# Nanobody replacements at the strand surface of a cupin domain

The site on the C-terminal cupin domain of a type II phosphomannose isomerase, from an Alphaproteobacteria bacterium, posed a mixed chemical problem. Its strands interleave leucines with acidic and polar residues, so a binder must cover hydrocarbon without stranding groups that need water or hydrogen bonds.

Target sequence: MTLNTAINRVQRYACDLEAYKIGDSDTRPWGSYVVTGVGPLKDGSEYCEKTITLMPGKILSLQSHELRTELWRVEEGTLTVVLNRQRLTLNAGDTLNIPLRSVHCMANLTGYPCKVYEKQTGICREEDIIRYVDAYGRKAQTIDDAKASVTLYREILDEIKS

Starting nanobody (VHH): QVQLVESVGGLVQPGDSLRLSCAASGPRSRIGDAAWFRQVPGKEREFVSHINKLGITNYADSVEGRFTISRDSAKRTVYLQMNTLAPEDTAAYYCAATSIISIEASRESDYDSWGQGTLVTVSS

The two are predicted to dock like this:
Amino acid sequence: MTLNTAINRVQRYACDLEAYKIGDSDTRPWGSYVVTGVGPLKDGSEYCEKTITLMPGKILSLQSHELRTELWRVEEGTLTVVLNRQRLTLNAGDTLNIPLRSVHCMANLTGYPCKVYEKQTGICREEDIIRYVDAYGRKAQTIDDAKASVTLYREILDEIKS
Amino acid sequence: QVQLVESVGGLVQPGDSLRLSCAASGPRSRIGDAAWFRQVPGKEREFVSHINKLGITNYADSVEGRFTISRDSAKRTVYLQMNTLAPEDTAAYYCAATSIISIEASRESDYDSWGQGTLVTVSS
Repeated sequence: MTLNTAINRVQRYACDLEAYKIGDSDTRPWGSYVVTGVGPLKDGSEYCEKTITLMPGKILSLQSHELRTELWRVEEGTLTVVLNRQRLTLNAGDTLNIPLRSVHCMANLTGYPCKVYEKQTGICREEDIIRYVDAYGRKAQTIDDAKASVTLYREILDEIKS
Repeated sequence: QVQLVESVGGLVQPGDSLRLSCAASGPRSRIGDAAWFRQVPGKEREFVSHINKLGITNYADSVEGRFTISRDSAKRTVYLQMNTLAPEDTAAYYCAATSIISIEASRESDYDSWGQGTLVTVSS
């Protein structure tokens, strides 16, 4: 093991400080999440499971991820989704695949909380996020490749405000 | 896992139409994505068409405009309407399904349930 190899290993471990652990949680303007599962996979990737609570009339940012795919199952309520060029409505029991680099968001247009199970697969880091539009003032990226998704997002946001 | 049973295929002439069906059996199976694949002997199985529970469809370039996939949720059945058939469409046709909903699902690995296959022959 060379000195350069040891130094590179330490630098890579510094990146691991942001890995999820069970019980991690946060409260956001749209609701909250809690991490309920984490672990390695055989191929060297990892998974992260979250329960997301999305409050009535709220929407998450329009975003994509470079290092992970996601699987969303609606546990309670009805979920409005933007996924690339599509607007979808999912009911309790529906499971949706969120491909790598897809542009997506979730929204709750109902009067009741919506609960969503999310399983991330790949390299799971909270900072792996490209935001295209954010209803809460967070910084967003240039939107040329996401124009259809941004249009759908703005339509949903207008419905929420009306 | 859901059990999938394809309709009987057939021998047809170029230019003819044929409709395949694929019925799901077994208790309480949920179909999110459904698809048709086909295989010419000696070649890899290839994607033909996909439909999900929400009505979104996708087609391989070679069949777009000629084939139409549809589903009847009450009958738990997926259909493939094949129009303007040509000798190149001769293959064993397989239906496939999974409980996950995807906007696109064109890979064999996207599906966990498969039919036994049904032969469609378009005479030359």

All structures and binding effects were computed, not measured. Numbering is sequential along each chain and follows no antibody scheme. Every replacement was made in the nanobody, on the best design so far, called the parent sequence.

## Arg30Val and Ile101Asp

Arg30Val in CDR1 with Ile101Asp in CDR3 was predicted to bind far worse. Arg30 had touched target Gly93 and formed a salt bridge with Asp94. Ile101 had lain along target Asp94, Thr95 and Leu96, with backbone-to-backbone hydrogen bonds to Thr95 and Asn97. The variant could not be placed reliably, perhaps because it lost a positive charge and added a negative one near an acid.

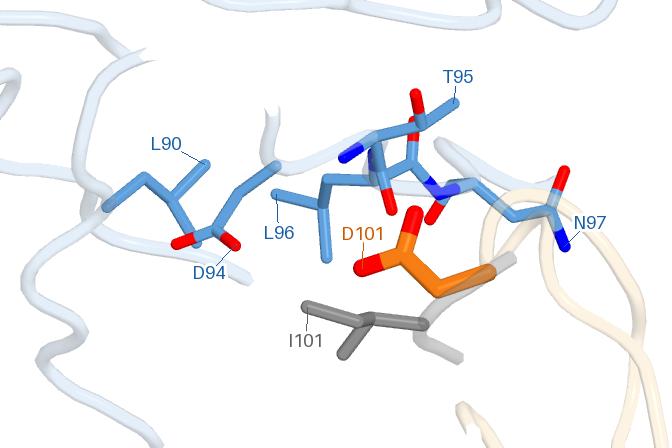
Ile101Asp is overlaid on the parent pose, old side chain gray and new orange, with target residues including Asp94 and Leu96 in blue. Throughout, dashed lines are the polar contacts of just the one model drawn; the description keeps to bonds found in a majority of the models.

## Ile100Thr

Ile100Thr in CDR3 underperformed severely in silico. Isoleucine had rested against target Leu71 and Asn97, whereas threonine gave no dependable complex. Both are β-branched, suggesting that nonpolar bulk mattered here.

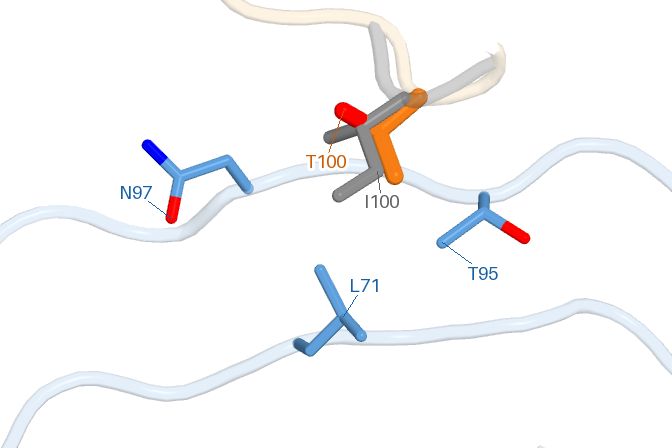
Ile100Thr is overlaid on the parent pose near target Leu71 and Asn97.

## Lys53Arg

Lys53Arg in CDR2 was predicted to be strongly deleterious. Lysine had formed a salt bridge with target Asp94; with arginine, the binding mode became uncertain. Positive charge alone apparently did not suffice.

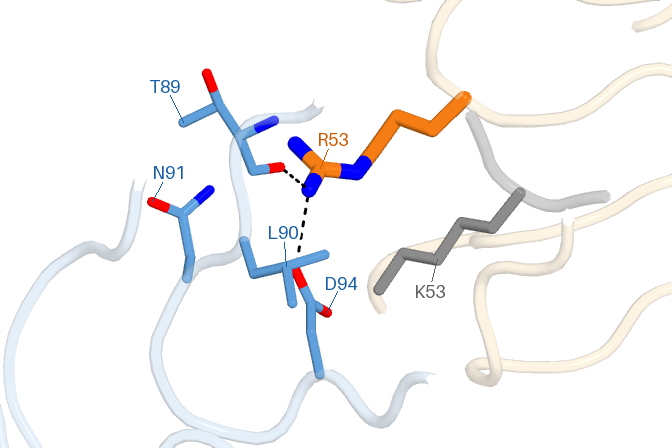
Lys53Arg appears beside target Thr89 and Asp94.

## Ile103Asn

With Ile103Asn in CDR3, predicted binding was much worse. Isoleucine had contacted target Leu83 and Gln86, and the variant had no trustworthy placement. A polar amide was probably a poor partner for the leucine.

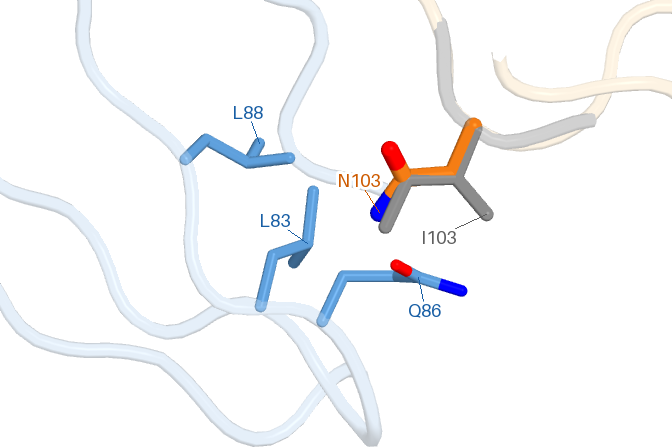
Ile103Asn is superposed on the parent pose near target Leu83 and Gln86.

## Ile101Trp and Ile103Tyr

The Ile101Trp and Ile103Tyr variant greatly underperformed in silico. Aromatic rings replaced isoleucines facing target Leu96 and Leu83, respectively, and no convincing complex emerged. Crowding at either position was plausible.

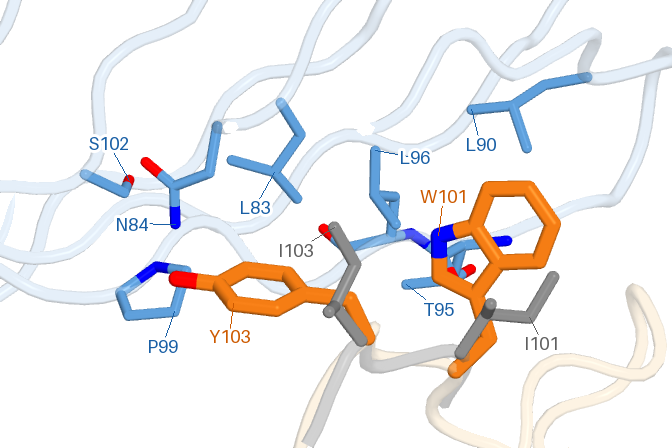
Ile101Trp and Ile103Tyr are overlaid on the parent pose near target Leu83 and Leu96.

## Lys53Asn and Ile100Leu

Lys53Asn plus Ile100Leu was predicted to bind much worse. Asparagine removed the charge facing target Asp94, while leucine moved the side-chain branch beside target Leu71. The geometry was unresolved, and either change could have been responsible.

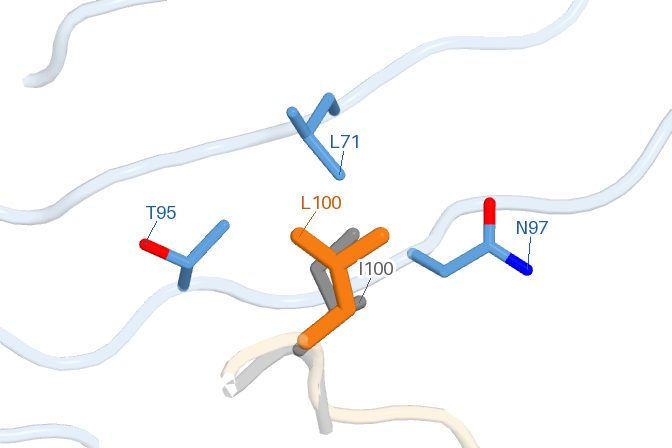
Ile100Leu is superposed on the parent pose beside target Leu71 and Asn97.

## Lys53Asn and Ile56Gly

Pairing Lys53Asn with Ile56Gly in CDR2 was predicted to be highly deleterious. The variant lacked both the lysine paired with target Asp94 and the side chain resting on target Gln86. Either loss, or glycine's flexibility, might explain its uncertain placement.

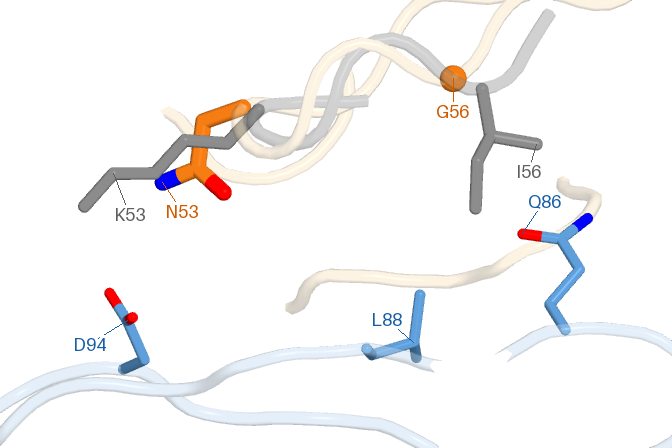
Lys53Asn and Ile56Gly appear with target Gln86, Leu88 and Asp94.

## Ile100Glu and Ser102Asp

Ile100Glu with Ser102Asp in CDR3 fell far below the parent sequence in silico. Ile100 had covered target Leu71, while Ser102 had only grazed target Asn97. No reliable arrangement was found, possibly because carboxylates are costly to withdraw from water.

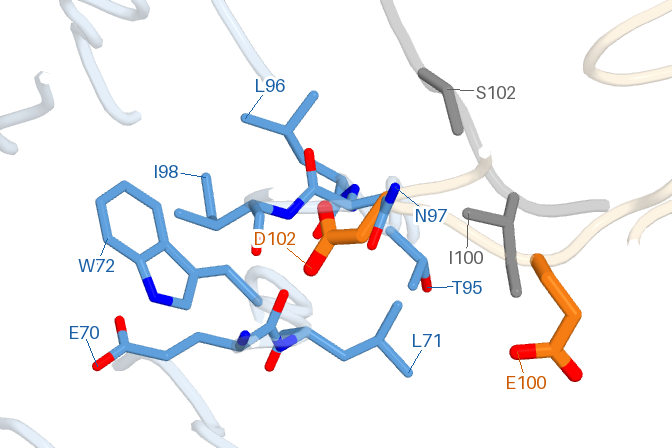
Ile100Glu and Ser102Asp are overlaid on the parent pose near target Glu70, Leu71 and Asn97.

## Lys53His and Ile103Thr

Much worse binding was predicted for Lys53His with Ile103Thr. Mostly neutral histidine would pair poorly with target Asp94, and threonine offered target Leu83 less hydrocarbon, although the model was too uncertain to confirm either effect. The starting design remained the parent sequence.

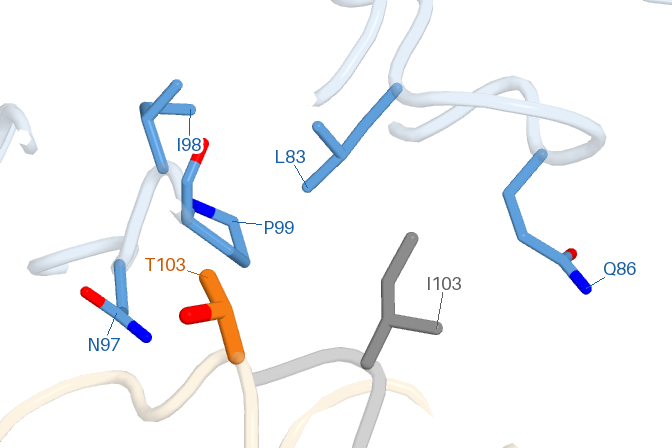
Ile103Thr is superposed on the parent pose beside target Leu83 and Gln86.

## Arg28Thr

Arg28Thr in CDR1 was predicted to be beneficial and was carried forward. Neither residue touched the target consistently, so contacts did not explain the gain.

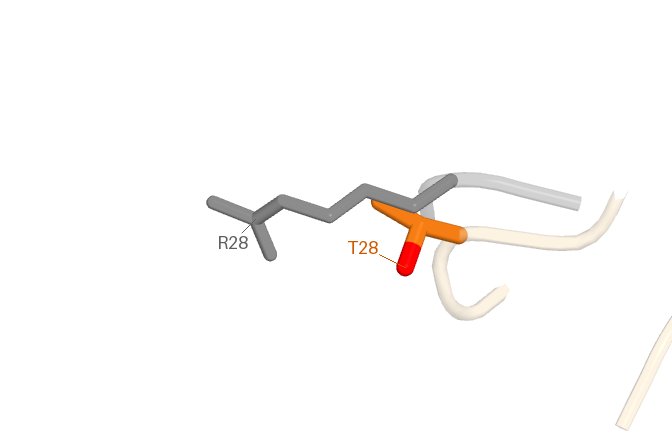
Arg28Thr is shown with no target residue near enough to draw.

## Leu54Phe and Ile103Leu

Leu54Phe in CDR2 with Ile103Leu outperformed the parent sequence in silico, and both were kept. Leu54 had touched only target Leu88; phenylalanine also reached Thr89 and Leu90. Ile103 had contacted target Leu83 and Asn84 in this parent, whereas leucine met Leu83 and Gln86. Broader coverage of the leucine patch may have helped, but neither replacement was tested alone.

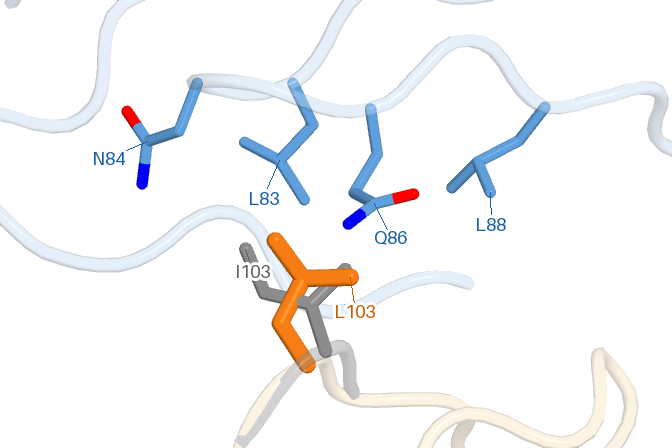
Ile103Leu appears among target Leu83, Asn84, Gln86 and Leu88.

## Ile101Val and Ser102Asp

Together, Ile101Val and Ser102Asp were predicted to bind far worse. Ile101 had paired with the target strand around Leu96, and Ser102 by now hydrogen-bonded to target Asn97. The variant found no credible orientation, perhaps through reduced packing, the added charge, or both.

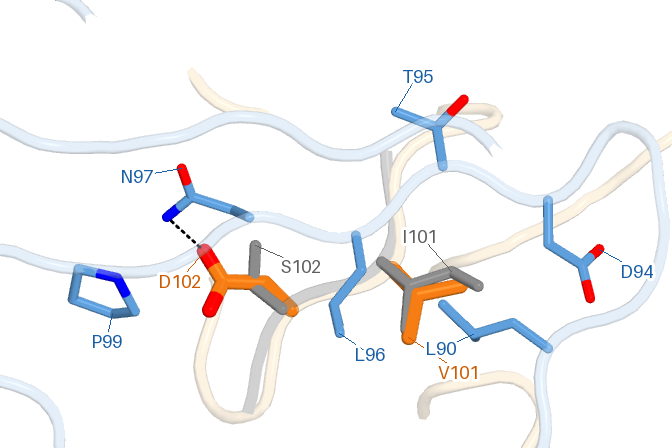
Ile101Val and Ser102Asp appear beside target Thr95, Leu96 and Asn97.

## Lys53Arg and Leu103Phe

Lys53Arg with Leu103Phe underperformed badly in silico. Arginine kept the salt bridge to target Asp94 and hydrogen-bonded to the Thr89 backbone, while phenylalanine added target Leu88 to its Leu83 and Gln86 contacts. However, binder Ile56 lost target Gln86, and positions 53 and 101 no longer nestled against target Asp94. The larger side chains may have gained contacts at the expense of the overall fit.

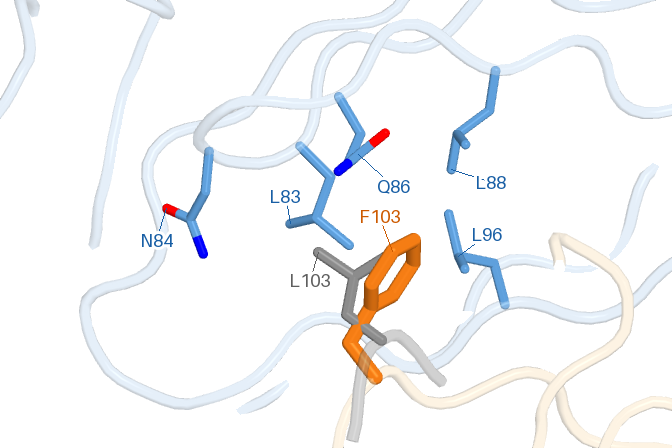
Leu103Phe is shown with target Leu83, Gln86 and Leu88.

## Gly55Asp and Ser102Tyr

Gly55Asp in CDR2 with Ser102Tyr was predicted to bind better and became the parent sequence. Tyrosine exchanged serine's hydrogen bond to target Asn97 for packing against that residue. Position 55 had no persistent target contact before or after. The ring may have supplied useful surface, though an indirect contribution from Asp55 remained possible.

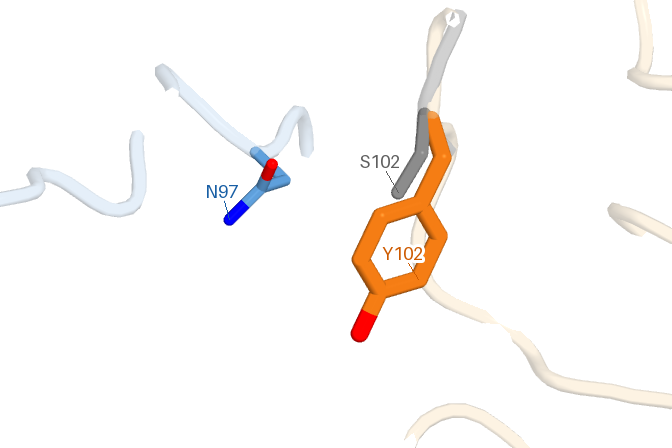
Ser102Tyr appears next to target Asn97.

## Lys53Ala

Lys53Ala was predicted to be severely deleterious. Alanine lost the salt bridge to target Asp94 and made no lasting contact. Binder Arg30 picked up a bridge to that aspartate, apparently without compensating.

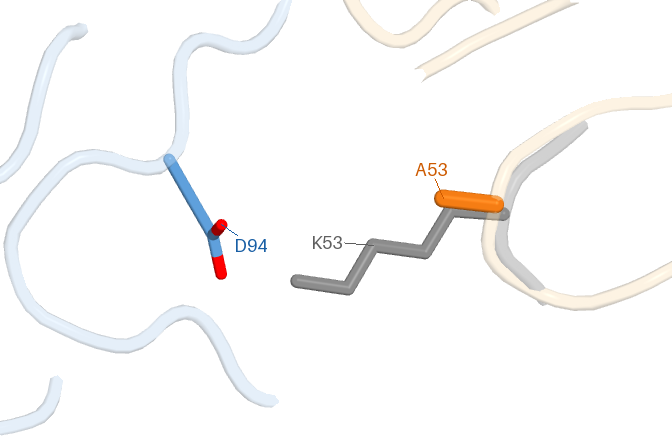
Lys53Ala is shown beside target Asp94.

## Lys53Ser and Phe54Leu

Combining Lys53Ser with the reversion Phe54Leu gave far worse predicted binding. Serine did not engage target Asp94, and leucine retained target Leu88 but lost Leu90. Both losses may have contributed.

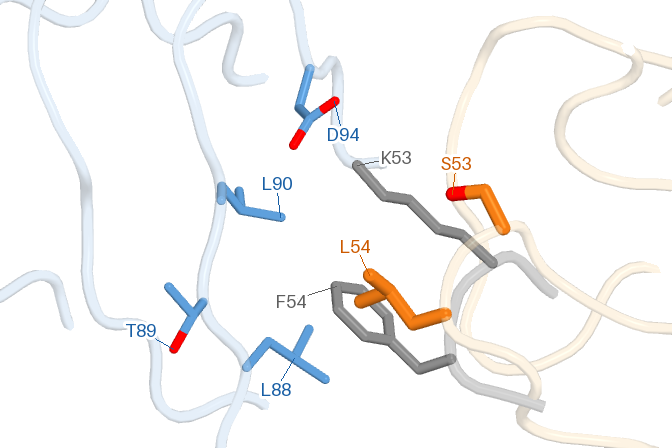
Lys53Ser and Phe54Leu appear with target Leu88, Leu90 and Asp94.

## The resulting design and the target's preferences

The best design carried Arg28Thr, Leu54Phe, Gly55Asp, Ser102Tyr and Ile103Leu. It far outperformed the starting nanobody in silico, with a confidently modelled interface.

Final sequence: QVQLVESVGGLVQPGDSLRLSCAASGPTSRIGDAAWFRQVPGKEREFVSHINKFDITNYADSVEGRFTISRDSAKRTVYLQMNTLAPEDTAAYYCAATSIIYLEASRESDYDSWGQGTLVTVSS

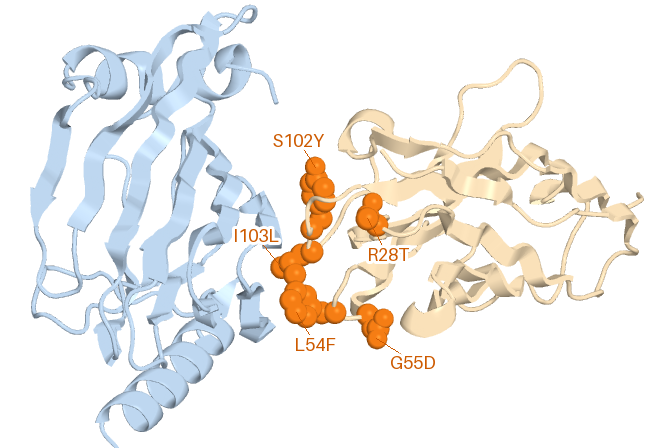
The final complex shows the target in pale blue, the binder in pale orange and the replaced side chains as orange spheres.

The predictions favored a CDR3 that paired its backbone with target Thr95 and Asn97 through Ile101. Around it they favored aliphatic side chains, Ile100 against target Leu71 and Leu103 against target Leu83, with Tyr102 lying on target Asn97. In CDR2 they favored lysine specifically at 53, opposite target Asp94, alongside Phe54 over target Leu88 and Leu90 and Ile56 against target Gln86. Support for Phe54, Tyr102 and Leu103 came only from paired replacements, as did that for keeping Ile56 and Ile101.

The clearest predicted liabilities were replacing Lys53, even with arginine, and introducing polar side chains at 100 or 103. Variants with acids at 100 to 102, or aromatic rings at 101 or 103, also fared far worse, although each carried two replacements.